# Designing a nanobody against a DUF2533 family protein: one site, edit by edit

An arginine on a surface loop is the most distinctive residue of this site. It stands next to a lysine, so the loop offers a patch of positive charge, while the neighbouring helices carry several glutamates and a scattering of greasy side chains. The target is a DUF2533 family protein from Bacillaceae, and the binder is a nanobody. Every structure and every outcome below is computed: what is described is a modelled shift in binding, and nothing has been measured in a laboratory.

Target sequence: MSVHQAISGQIEKRLLKEKEFLALDLRREEAIEETLTQAKKDPGEISVQRINQITKEMNQIAAQYRFPQRKNVTKEMIQSYINRKS

Starting nanobody: QVQLQESGGGLVQAGGSLRLSCAASGSILSLRPMGWYRQAPGKEREFVAGIDSDGSTYYADSVKGRFTISRDNAKNTVYLQMNSLKPEDTAVYYCAVIRGFVGSLSGASPEDVYYWGQGTQVTVSS

Residues are numbered sequentially along each chain as shown. The distinctive arginine is R70 of the target, and its neighbour is K71. In the starting model, the binder's D52 (CDR2) forms a salt bridge with R70, and the backbone of G100 (CDR3) hydrogen-bonds to R70 and D25. On the helices, the binder's R32 (CDR1) pairs with E29, Y115 (CDR3) hydrogen-bonds to E33, and F101 (CDR3) lies against E18, F21, F67 and P68. This nanobody is the first parent sequence. Each variant is compared with the parent sequence of the moment, which changes only when a variant improves on it.

## S30T and S53T

This variant edits CDR1 with S30T and CDR2 with S53T. The pair is predicted to weaken binding greatly, so the parent sequence stays as it is. Both serines sit near the target's K71: S30 touches it lightly, and S53 hydrogen-bonds to it through its backbone. T30 gains a hydrogen bond to K71, but T53 keeps only light contact with Q69 and K71. Farther away, V2 and Y115 lose their contacts with E33, and P33 loses R70. The likely reason is that one new bond does not repay these scattered losses, though the two edits cannot be separated.

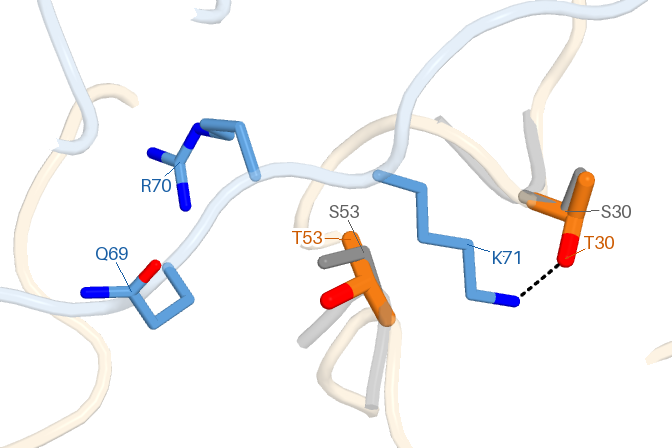
Close-up of S53T and S30T near the target's Q69, R70 and K71, with the old side chains gray, the new ones orange and the target's residues blue. Only one of the repeated predictions is pictured each time, with dashes for its possible hydrogen bonds; a bond that most other predictions lack is treated as absent in the text.

## D52E, S53R and Y115K

Here D52E and S53R change CDR2, and Y115K changes CDR3. The predicted effect is strongly negative, and the parent sequence is kept. In the parent, D52 pairs with R70, the backbone of S53 bonds to K71, and Y115 bonds to E33. The variant's model is too uncertain to say what replaces these contacts. One plausible factor is charge: R53 places a positive side chain near the target's own R70 and K71. With three edits made together, that remains a suspicion.

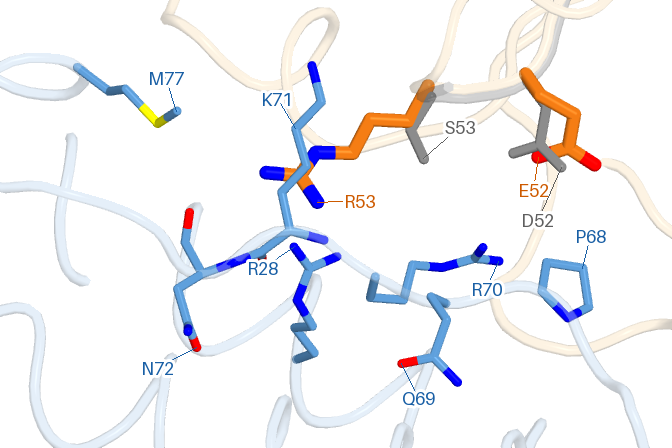
Close-up of S53R and D52E laid onto the earlier design's pose, near the target's R70, K71, P68 and Q69.

## S27L

The single edit S27L lies in CDR1. It is predicted to improve binding, and L27 joins the parent sequence. Both the old serine and the new leucine touch the target's E29, L36 and Y81 only lightly. Elsewhere, Y115 now also rests against E33, while P33 loses its contact with R70. A nonpolar side chain may simply suit the neighbourhood of L36 better than a polar serine. The listed contacts change so little that they do not fully explain the gain.

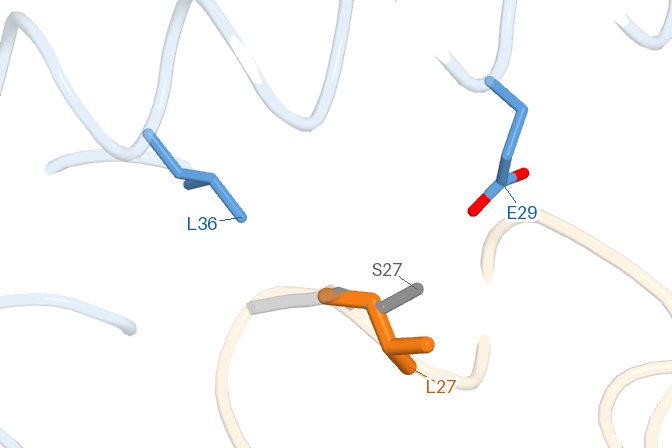
Close-up of S27L near the target's E29 and L36.

## L31F, D52L and Y115M

Three loops change at once: L31F in CDR1, D52L in CDR2 and Y115M in CDR3. This variant is expected to hurt binding badly, and the parent sequence is unchanged. In the parent, L31 bonds through its backbone to R28 and lies against I32, K71 and V73. D52 pairs with R70, and Y115 both bonds to E33 and rests on it. No dependable arrangement emerges for the variant. A mismatch in polarity may contribute, since L52 sets a greasy side chain beside the charged R70, but the edits are not isolated.

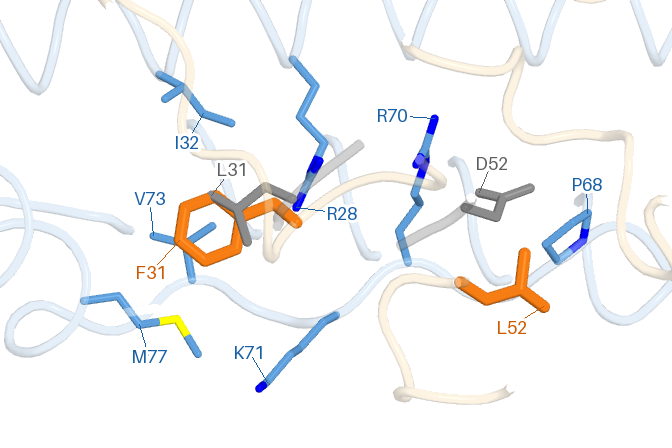
Close-up of L31F and D52L near the target's R28, I32, R70, K71 and V73.

## L27S, R32Y and P33A

All three edits fall in CDR1: L27S, which restores the original serine, together with R32Y and P33A. Binding is predicted to weaken greatly, so L27, R32 and P33 all remain. L27 and P33 make only light contacts, with P33 near R70. R32 does more, forming a salt bridge with the target's E29. Tyrosine has no positive charge to offer that glutamate, which is a reasonable explanation for part of the loss. The model of the variant is not reliable enough to show new contacts.

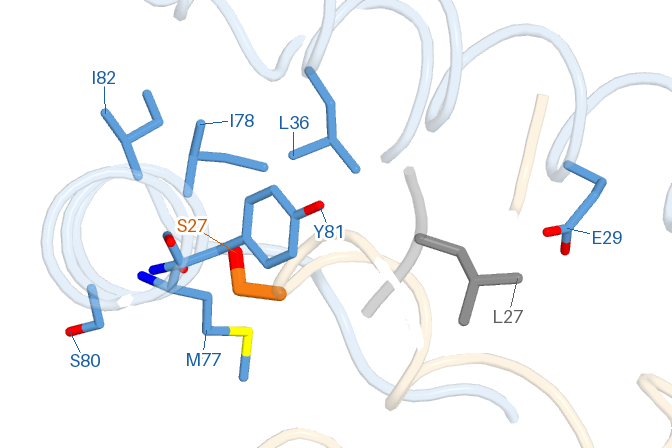
Close-up of L27S laid onto the earlier design's pose, near the target's E29, L36, I78 and Y81.

## L27Y and L105N

L27Y alters CDR1 and L105N alters CDR3. Together they are predicted to impair binding severely, and neither is carried forward. L27 sits lightly among E29, L36 and Y81, while L105 lies against the target's E18. How Y27 and N105 would sit cannot be read from the model with any trust. The parent's contacts do not explain so large a drop, and nothing here shows which edit matters more.

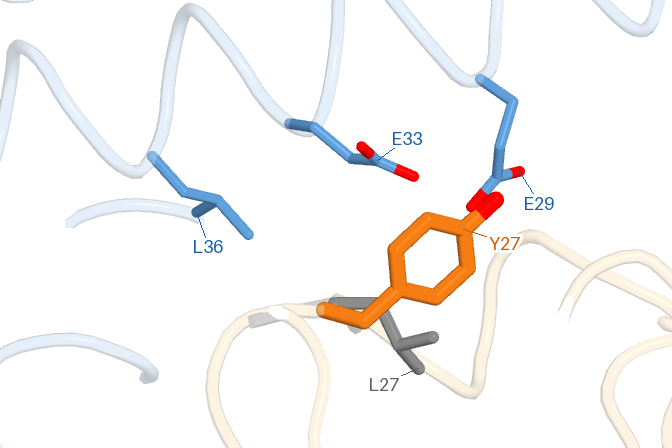
Close-up of L27Y laid onto the earlier design's pose, near the target's E29, E33 and L36.

## L105F

One edit, L105F, is made in CDR3. Its predicted effect is neutral, and the parent sequence keeps L105. Leucine and phenylalanine both rest against E18, and both are nonpolar, which may be why the exchange matters so little. There is some reshuffling around E33: the backbone of Q1 gains a hydrogen bond to it, while V2 and Y115 lose their contacts with it. In this model, those changes appear to balance out.

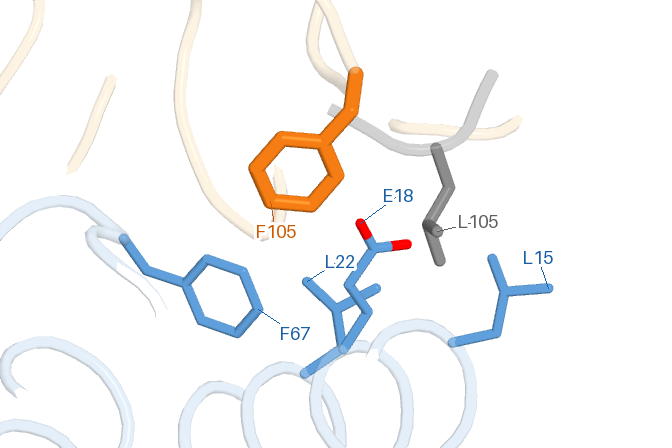
Close-up of L105F near the target's L15, E18, L22 and F67.

## L31K, F101Y and Y114V

This variant combines L31K in CDR1 with F101Y and Y114V in CDR3. It is expected to hurt binding greatly, and the parent sequence stands. L31 sits among R28, I32, K71 and V73. F101 covers F21, F67 and P68. The side chain of Y114 hydrogen-bonds to D25 and to the backbone of L26, and also rests on L26. The variant has no trustworthy binding arrangement to compare. K31 would add positive charge close to the target's R28 and K71, so repulsion is a likely contributor, although three edits are mixed.

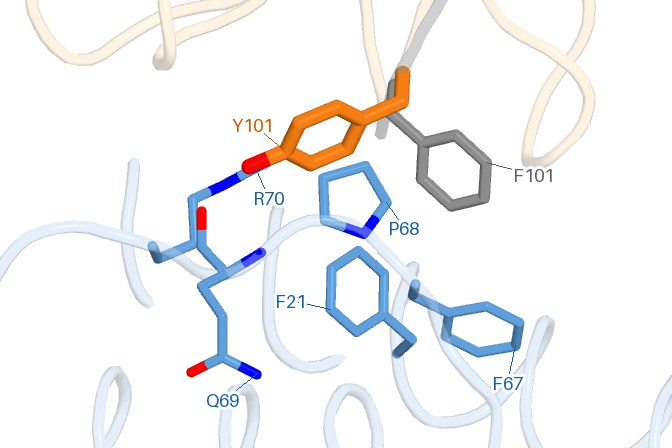
Close-up of F101Y laid onto the earlier design's pose, near the target's F21, F67 and P68.

## F101Y and Y114N

Both edits, F101Y and Y114N, are in CDR3. The pair is predicted to weaken binding, and the parent sequence remains. This time the model is clear enough to compare. Y101 keeps the contacts with F21, F67 and P68 and adds a hydrogen bond to E18. N114, by contrast, has no lasting contact with the target, so the bonds to D25 and L26 are gone. V2 and Y115 also lose their contacts with E33. Asparagine is smaller than tyrosine and may leave this spot uncovered, which would fit the result without proving the cause.

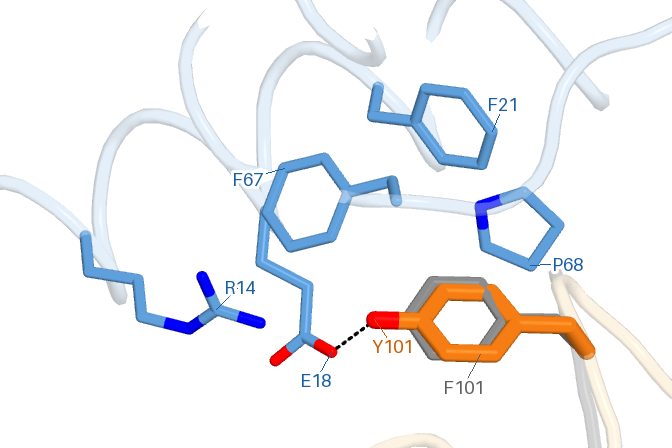
Close-up of F101Y near the target's E18, F21, F67 and P68.

## L31W and Y114R

L31W in CDR1 is paired with Y114R in CDR3. Binding is predicted to fall sharply, and both parent residues stay. L31 has its backbone bond to R28 and its contacts with I32, K71 and V73. Y114 has its bonds to D25 and L26. What W31 and R114 do instead is unclear, because the model does not settle. Tryptophan is far bulkier than leucine, so crowding at position 31 is one possible reason. The effect of Y114R cannot be judged from this pair.

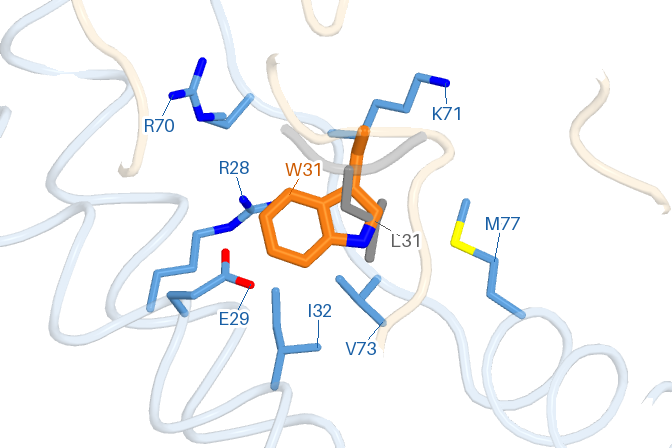
Close-up of L31W laid onto the earlier design's pose, near the target's R28, I32, K71 and V73.

## L27V and L105M

Two leucines are exchanged for other nonpolar residues, L27V in CDR1 and L105M in CDR3. The predicted effect is negative, and the leucines are retained. V27 touches E29, L36 and Y81 as lightly as L27 does, and M105 still rests against E18. D52 gains a contact with P68, while I28 loses one with I78. These small differences do not account for the result.

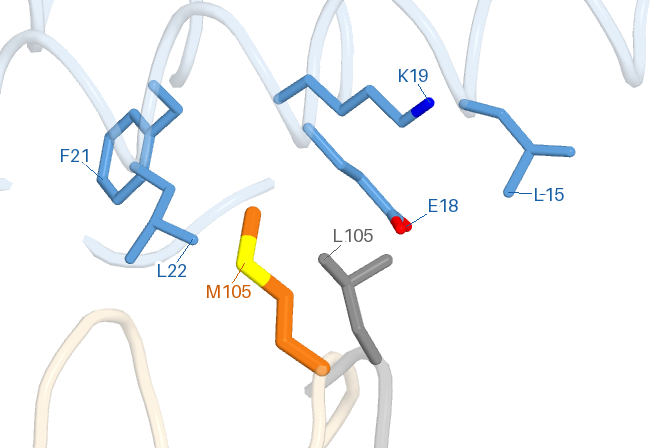
Close-up of L105M near the target's L15, E18, F21 and L22.

## L27R, D52S and F101G

The edits are L27R in CDR1, D52S in CDR2 and F101G in CDR3. The variant is predicted to impair binding severely, leaving the parent sequence as before. D52 pairs with R70, L27 makes light contacts, and F101 lies against F21, F67 and P68. No credible pose shows what the new residues do. Glycine has no side chain, so G101 must give up the aromatic surface that covers those three target residues. This probably contributes, but it cannot be separated from the other edits.

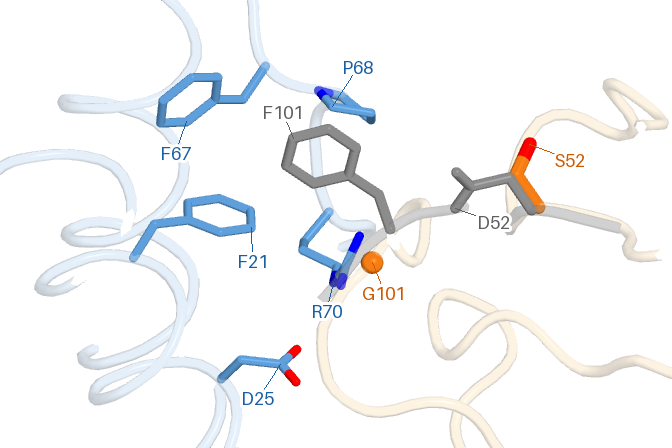
Close-up of F101G and D52S laid onto the earlier design's pose, near the target's F21, F67, P68 and R70.

## R99L and Y114W

CDR3 takes both edits, R99L and Y114W. They are expected to hurt binding greatly, and neither is kept. In the parent, R99 rests on the target's L22, and Y114 bonds to D25 and to the backbone of L26. The modelled variant is too unsure to reveal new partners. The old contacts show what is at stake, but they do not say why the loss is so large or which edit causes it.

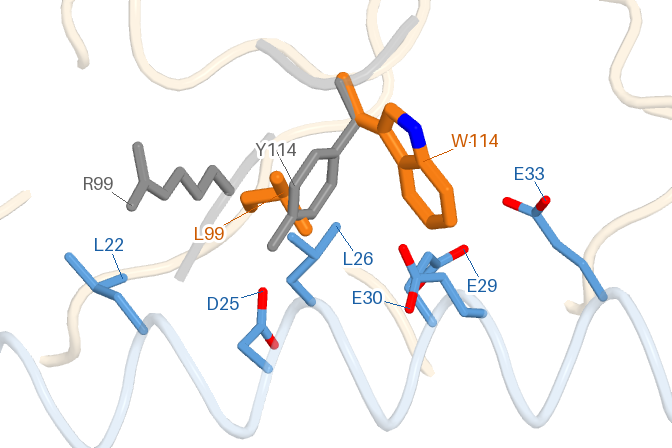
Close-up of Y114W and R99L laid onto the earlier design's pose, near the target's L22, D25, L26 and E29.

## I28P, S30L and S53Y

I28P and S30L change CDR1, and S53Y changes CDR2. Binding is predicted to weaken greatly, and the parent sequence is retained. I28 nestles against L36, I78 and Y81, whereas S30 and S53 make only light contacts near K71. The variant gives no firm picture of its interface. Proline is smaller than isoleucine and may fill the greasy surroundings of position 28 less well, though the other two edits could matter just as much.

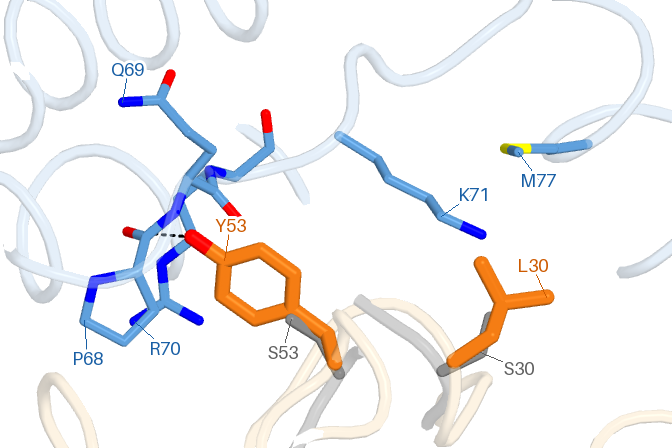
Close-up of S53Y and S30L near the target's P68, Q69, R70, K71 and M77.

## L31I

Only CDR1 is touched, by the single edit L31I. It is predicted to weaken binding, so L31 stays. I31 keeps the backbone bond to R28 and the contacts with I32 and V73, exchanging K71 for M77. Several contacts appear: P33 with R70, D52 with P68, and the side chain of S53 with the backbone of Q69. V2 loses E33 and I28 loses L36, while the binder's R71 moves away from the like-charged K71. The two residues match in size and polarity, and the contacts do not explain the loss. The lesson is that counting new contacts can mislead.

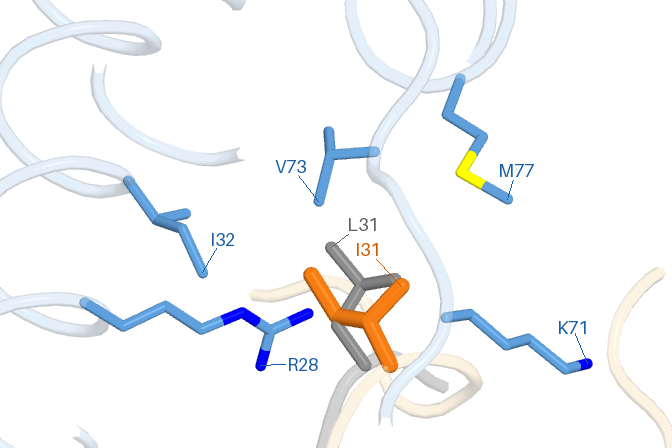
Close-up of L31I near the target's R28, I32, K71, V73 and M77.

## S53G, R99K and Y114L

S53G lies in CDR2, while R99K and Y114L lie in CDR3. The combined effect is predicted to be negative, and the parent sequence holds. G53 still brushes K71. K99 rests on L22 and now L26. L114 lies against L26 and E29 but has lost the hydrogen bonds to D25 and L26. L105 gains R14, and Y115 no longer rests on E33. A nonpolar leucine cannot replace tyrosine's side-chain hydrogen bonds, which may explain part of the loss.

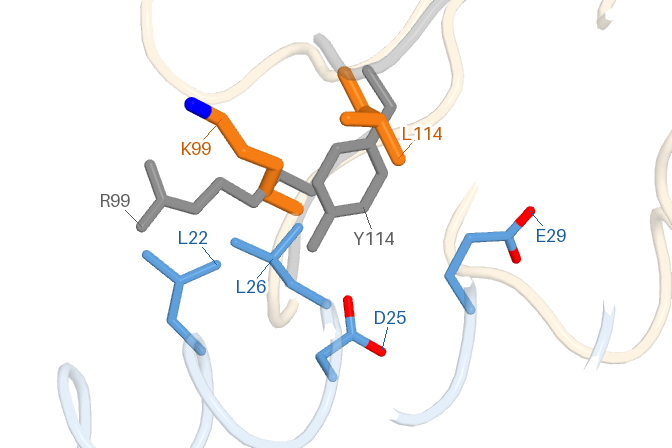
Close-up of Y114L and R99K near the target's L22, D25, L26 and E29.

## L27F, I28L and Y114V

L27F and I28L modify CDR1, and Y114V modifies CDR3. This variant is predicted to impair binding greatly, and all three parent residues remain. I28 lies against L36, I78 and Y81, with L27 lightly placed nearby, and Y114 holds D25 and L26. The new arrangement cannot be modelled dependably. Valine, like the leucine tried before it, has no side-chain group to form those hydrogen bonds. That may matter here, but the two CDR1 edits confuse the picture.

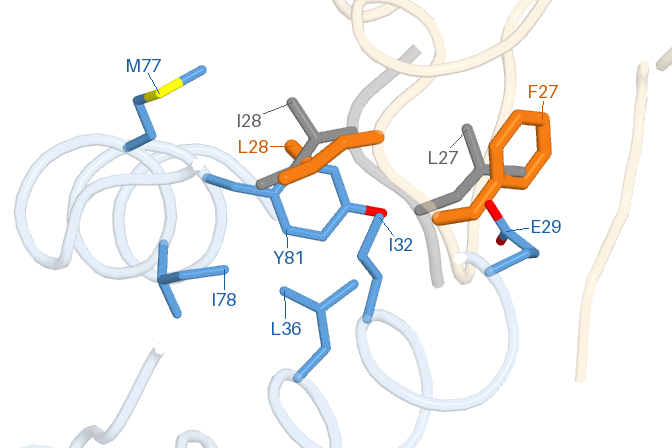
Close-up of I28L and L27F near the target's E29, L36, I78 and Y81.

## S30Y and Y114R

S30Y changes CDR1 and Y114R changes CDR3. The pair is predicted to strengthen binding, and both edits enter the parent sequence. Y30 now lies against K71 and M77, where serine made only light contact. R114 gives up the bonds to D25 and L26 but rests on E29 and forms a salt bridge with E33. D52 also gains P68, F101 gains E18 and L105 gains R14. A positive side chain suits this acidic stretch of helix, a likely reason for the gain. Y114R also appears in the failed pair with L31W, so its neighbours may matter, and S30Y may share the credit.

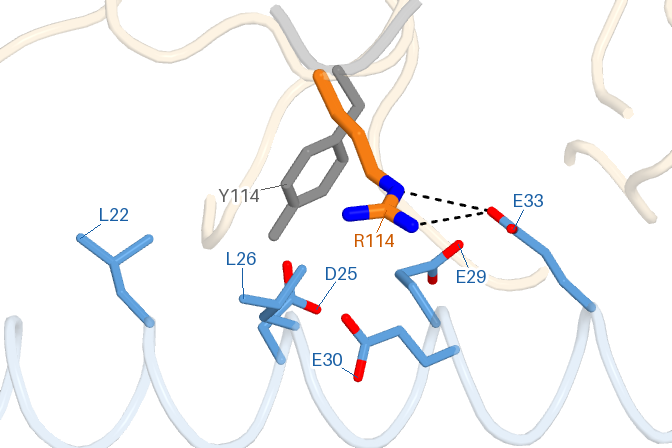
Close-up of Y114R near the target's D25, L26, E29 and E33.

## Y30H, D52N and L105T

This variant carries Y30H in CDR1, D52N in CDR2 and L105T in CDR3. It is predicted to improve binding, and all three edits are adopted. H30 keeps its contact with K71 and adds a hydrogen bond to it, but loses M77. N52 rests on P68, just as D52 does in this parent sequence. T105 leaves R14, stays against L15, and keeps its backbone bond to E18 while adding a side-chain one. I28 loses L36, and N76 loses Y81. Threonine's polar side chain may suit E18 better than leucine's, but the three edits share the credit.

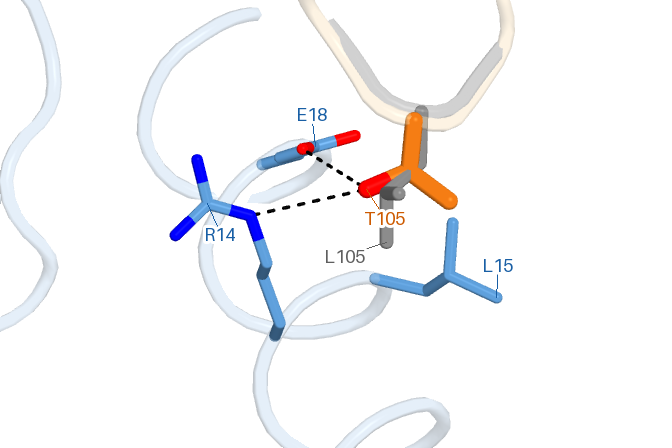
Close-up of L105T near the target's R14, L15 and E18.

## The best design

The last variant is the best overall. It differs from the starting nanobody by S27L, S30H, D52N, L105T and Y114R, and its binding is predicted to be far stronger. Its modelled interface is a confident one, but whether it binds in reality is unknown.

Final nanobody: QVQLQESGGGLVQAGGSLRLSCAASGLILHLRPMGWYRQAPGKEREFVAGINSDGSTYYADSVKGRFTISRDNAKNTVYLQMNSLKPEDTAVYYCAVIRGFVGSTSGASPEDVRYWGQGTQVTVSS

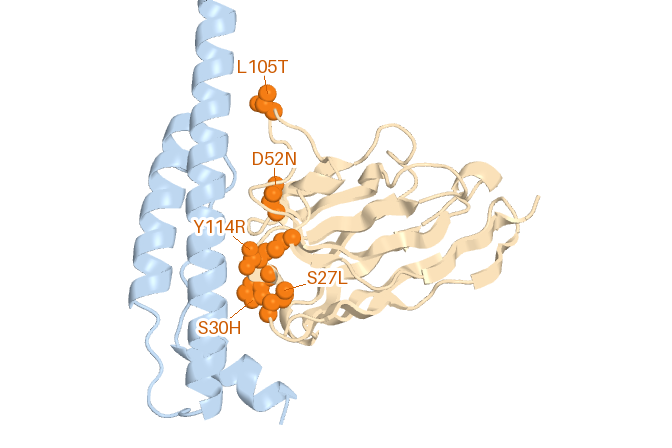
The whole final complex, with the target pale blue, the binder pale orange and the side chains that differ from the start shown as orange spheres.

## What this target wants from a binder

The predictions favor a binder that answers the target's acidic helix with positive charge. R32 pairs with E29, and R114 pairs with E33. Position 114 seems to want a long, charged side chain, since leucine, asparagine, valine and tryptophan all appear in weaker variants, though always alongside other edits. Y115, which bonds to E33, is best left alone on present evidence.

Around the greasy patches, the predictions favor F101 against F21, F67 and P68, and I28 near I78 and Y81. Leucine is favored at 27, where replacing serine helps on its own. It is also favored at 31, where even isoleucine alone is predicted to hurt.

Near K71, position 30 appears to suit an aromatic side chain, tyrosine or, better still, histidine, but both arrive with other edits. At 105, threonine beside E18 belongs to the best design, while phenylalanine in place of leucine makes no real difference. At 52, asparagine is accepted beside P68, so a salt bridge to R70 does not seem essential.

What the predictions advise against is extra positive charge near R28, R70 and K71, loss of the aromatic ring at 101, and bulk at 31. The evidence on the first and last is suggestive only, because those edits came in combinations. Positions 33, 53 and 99 remain open questions: each was changed only in company, so their own preferences are still unknown.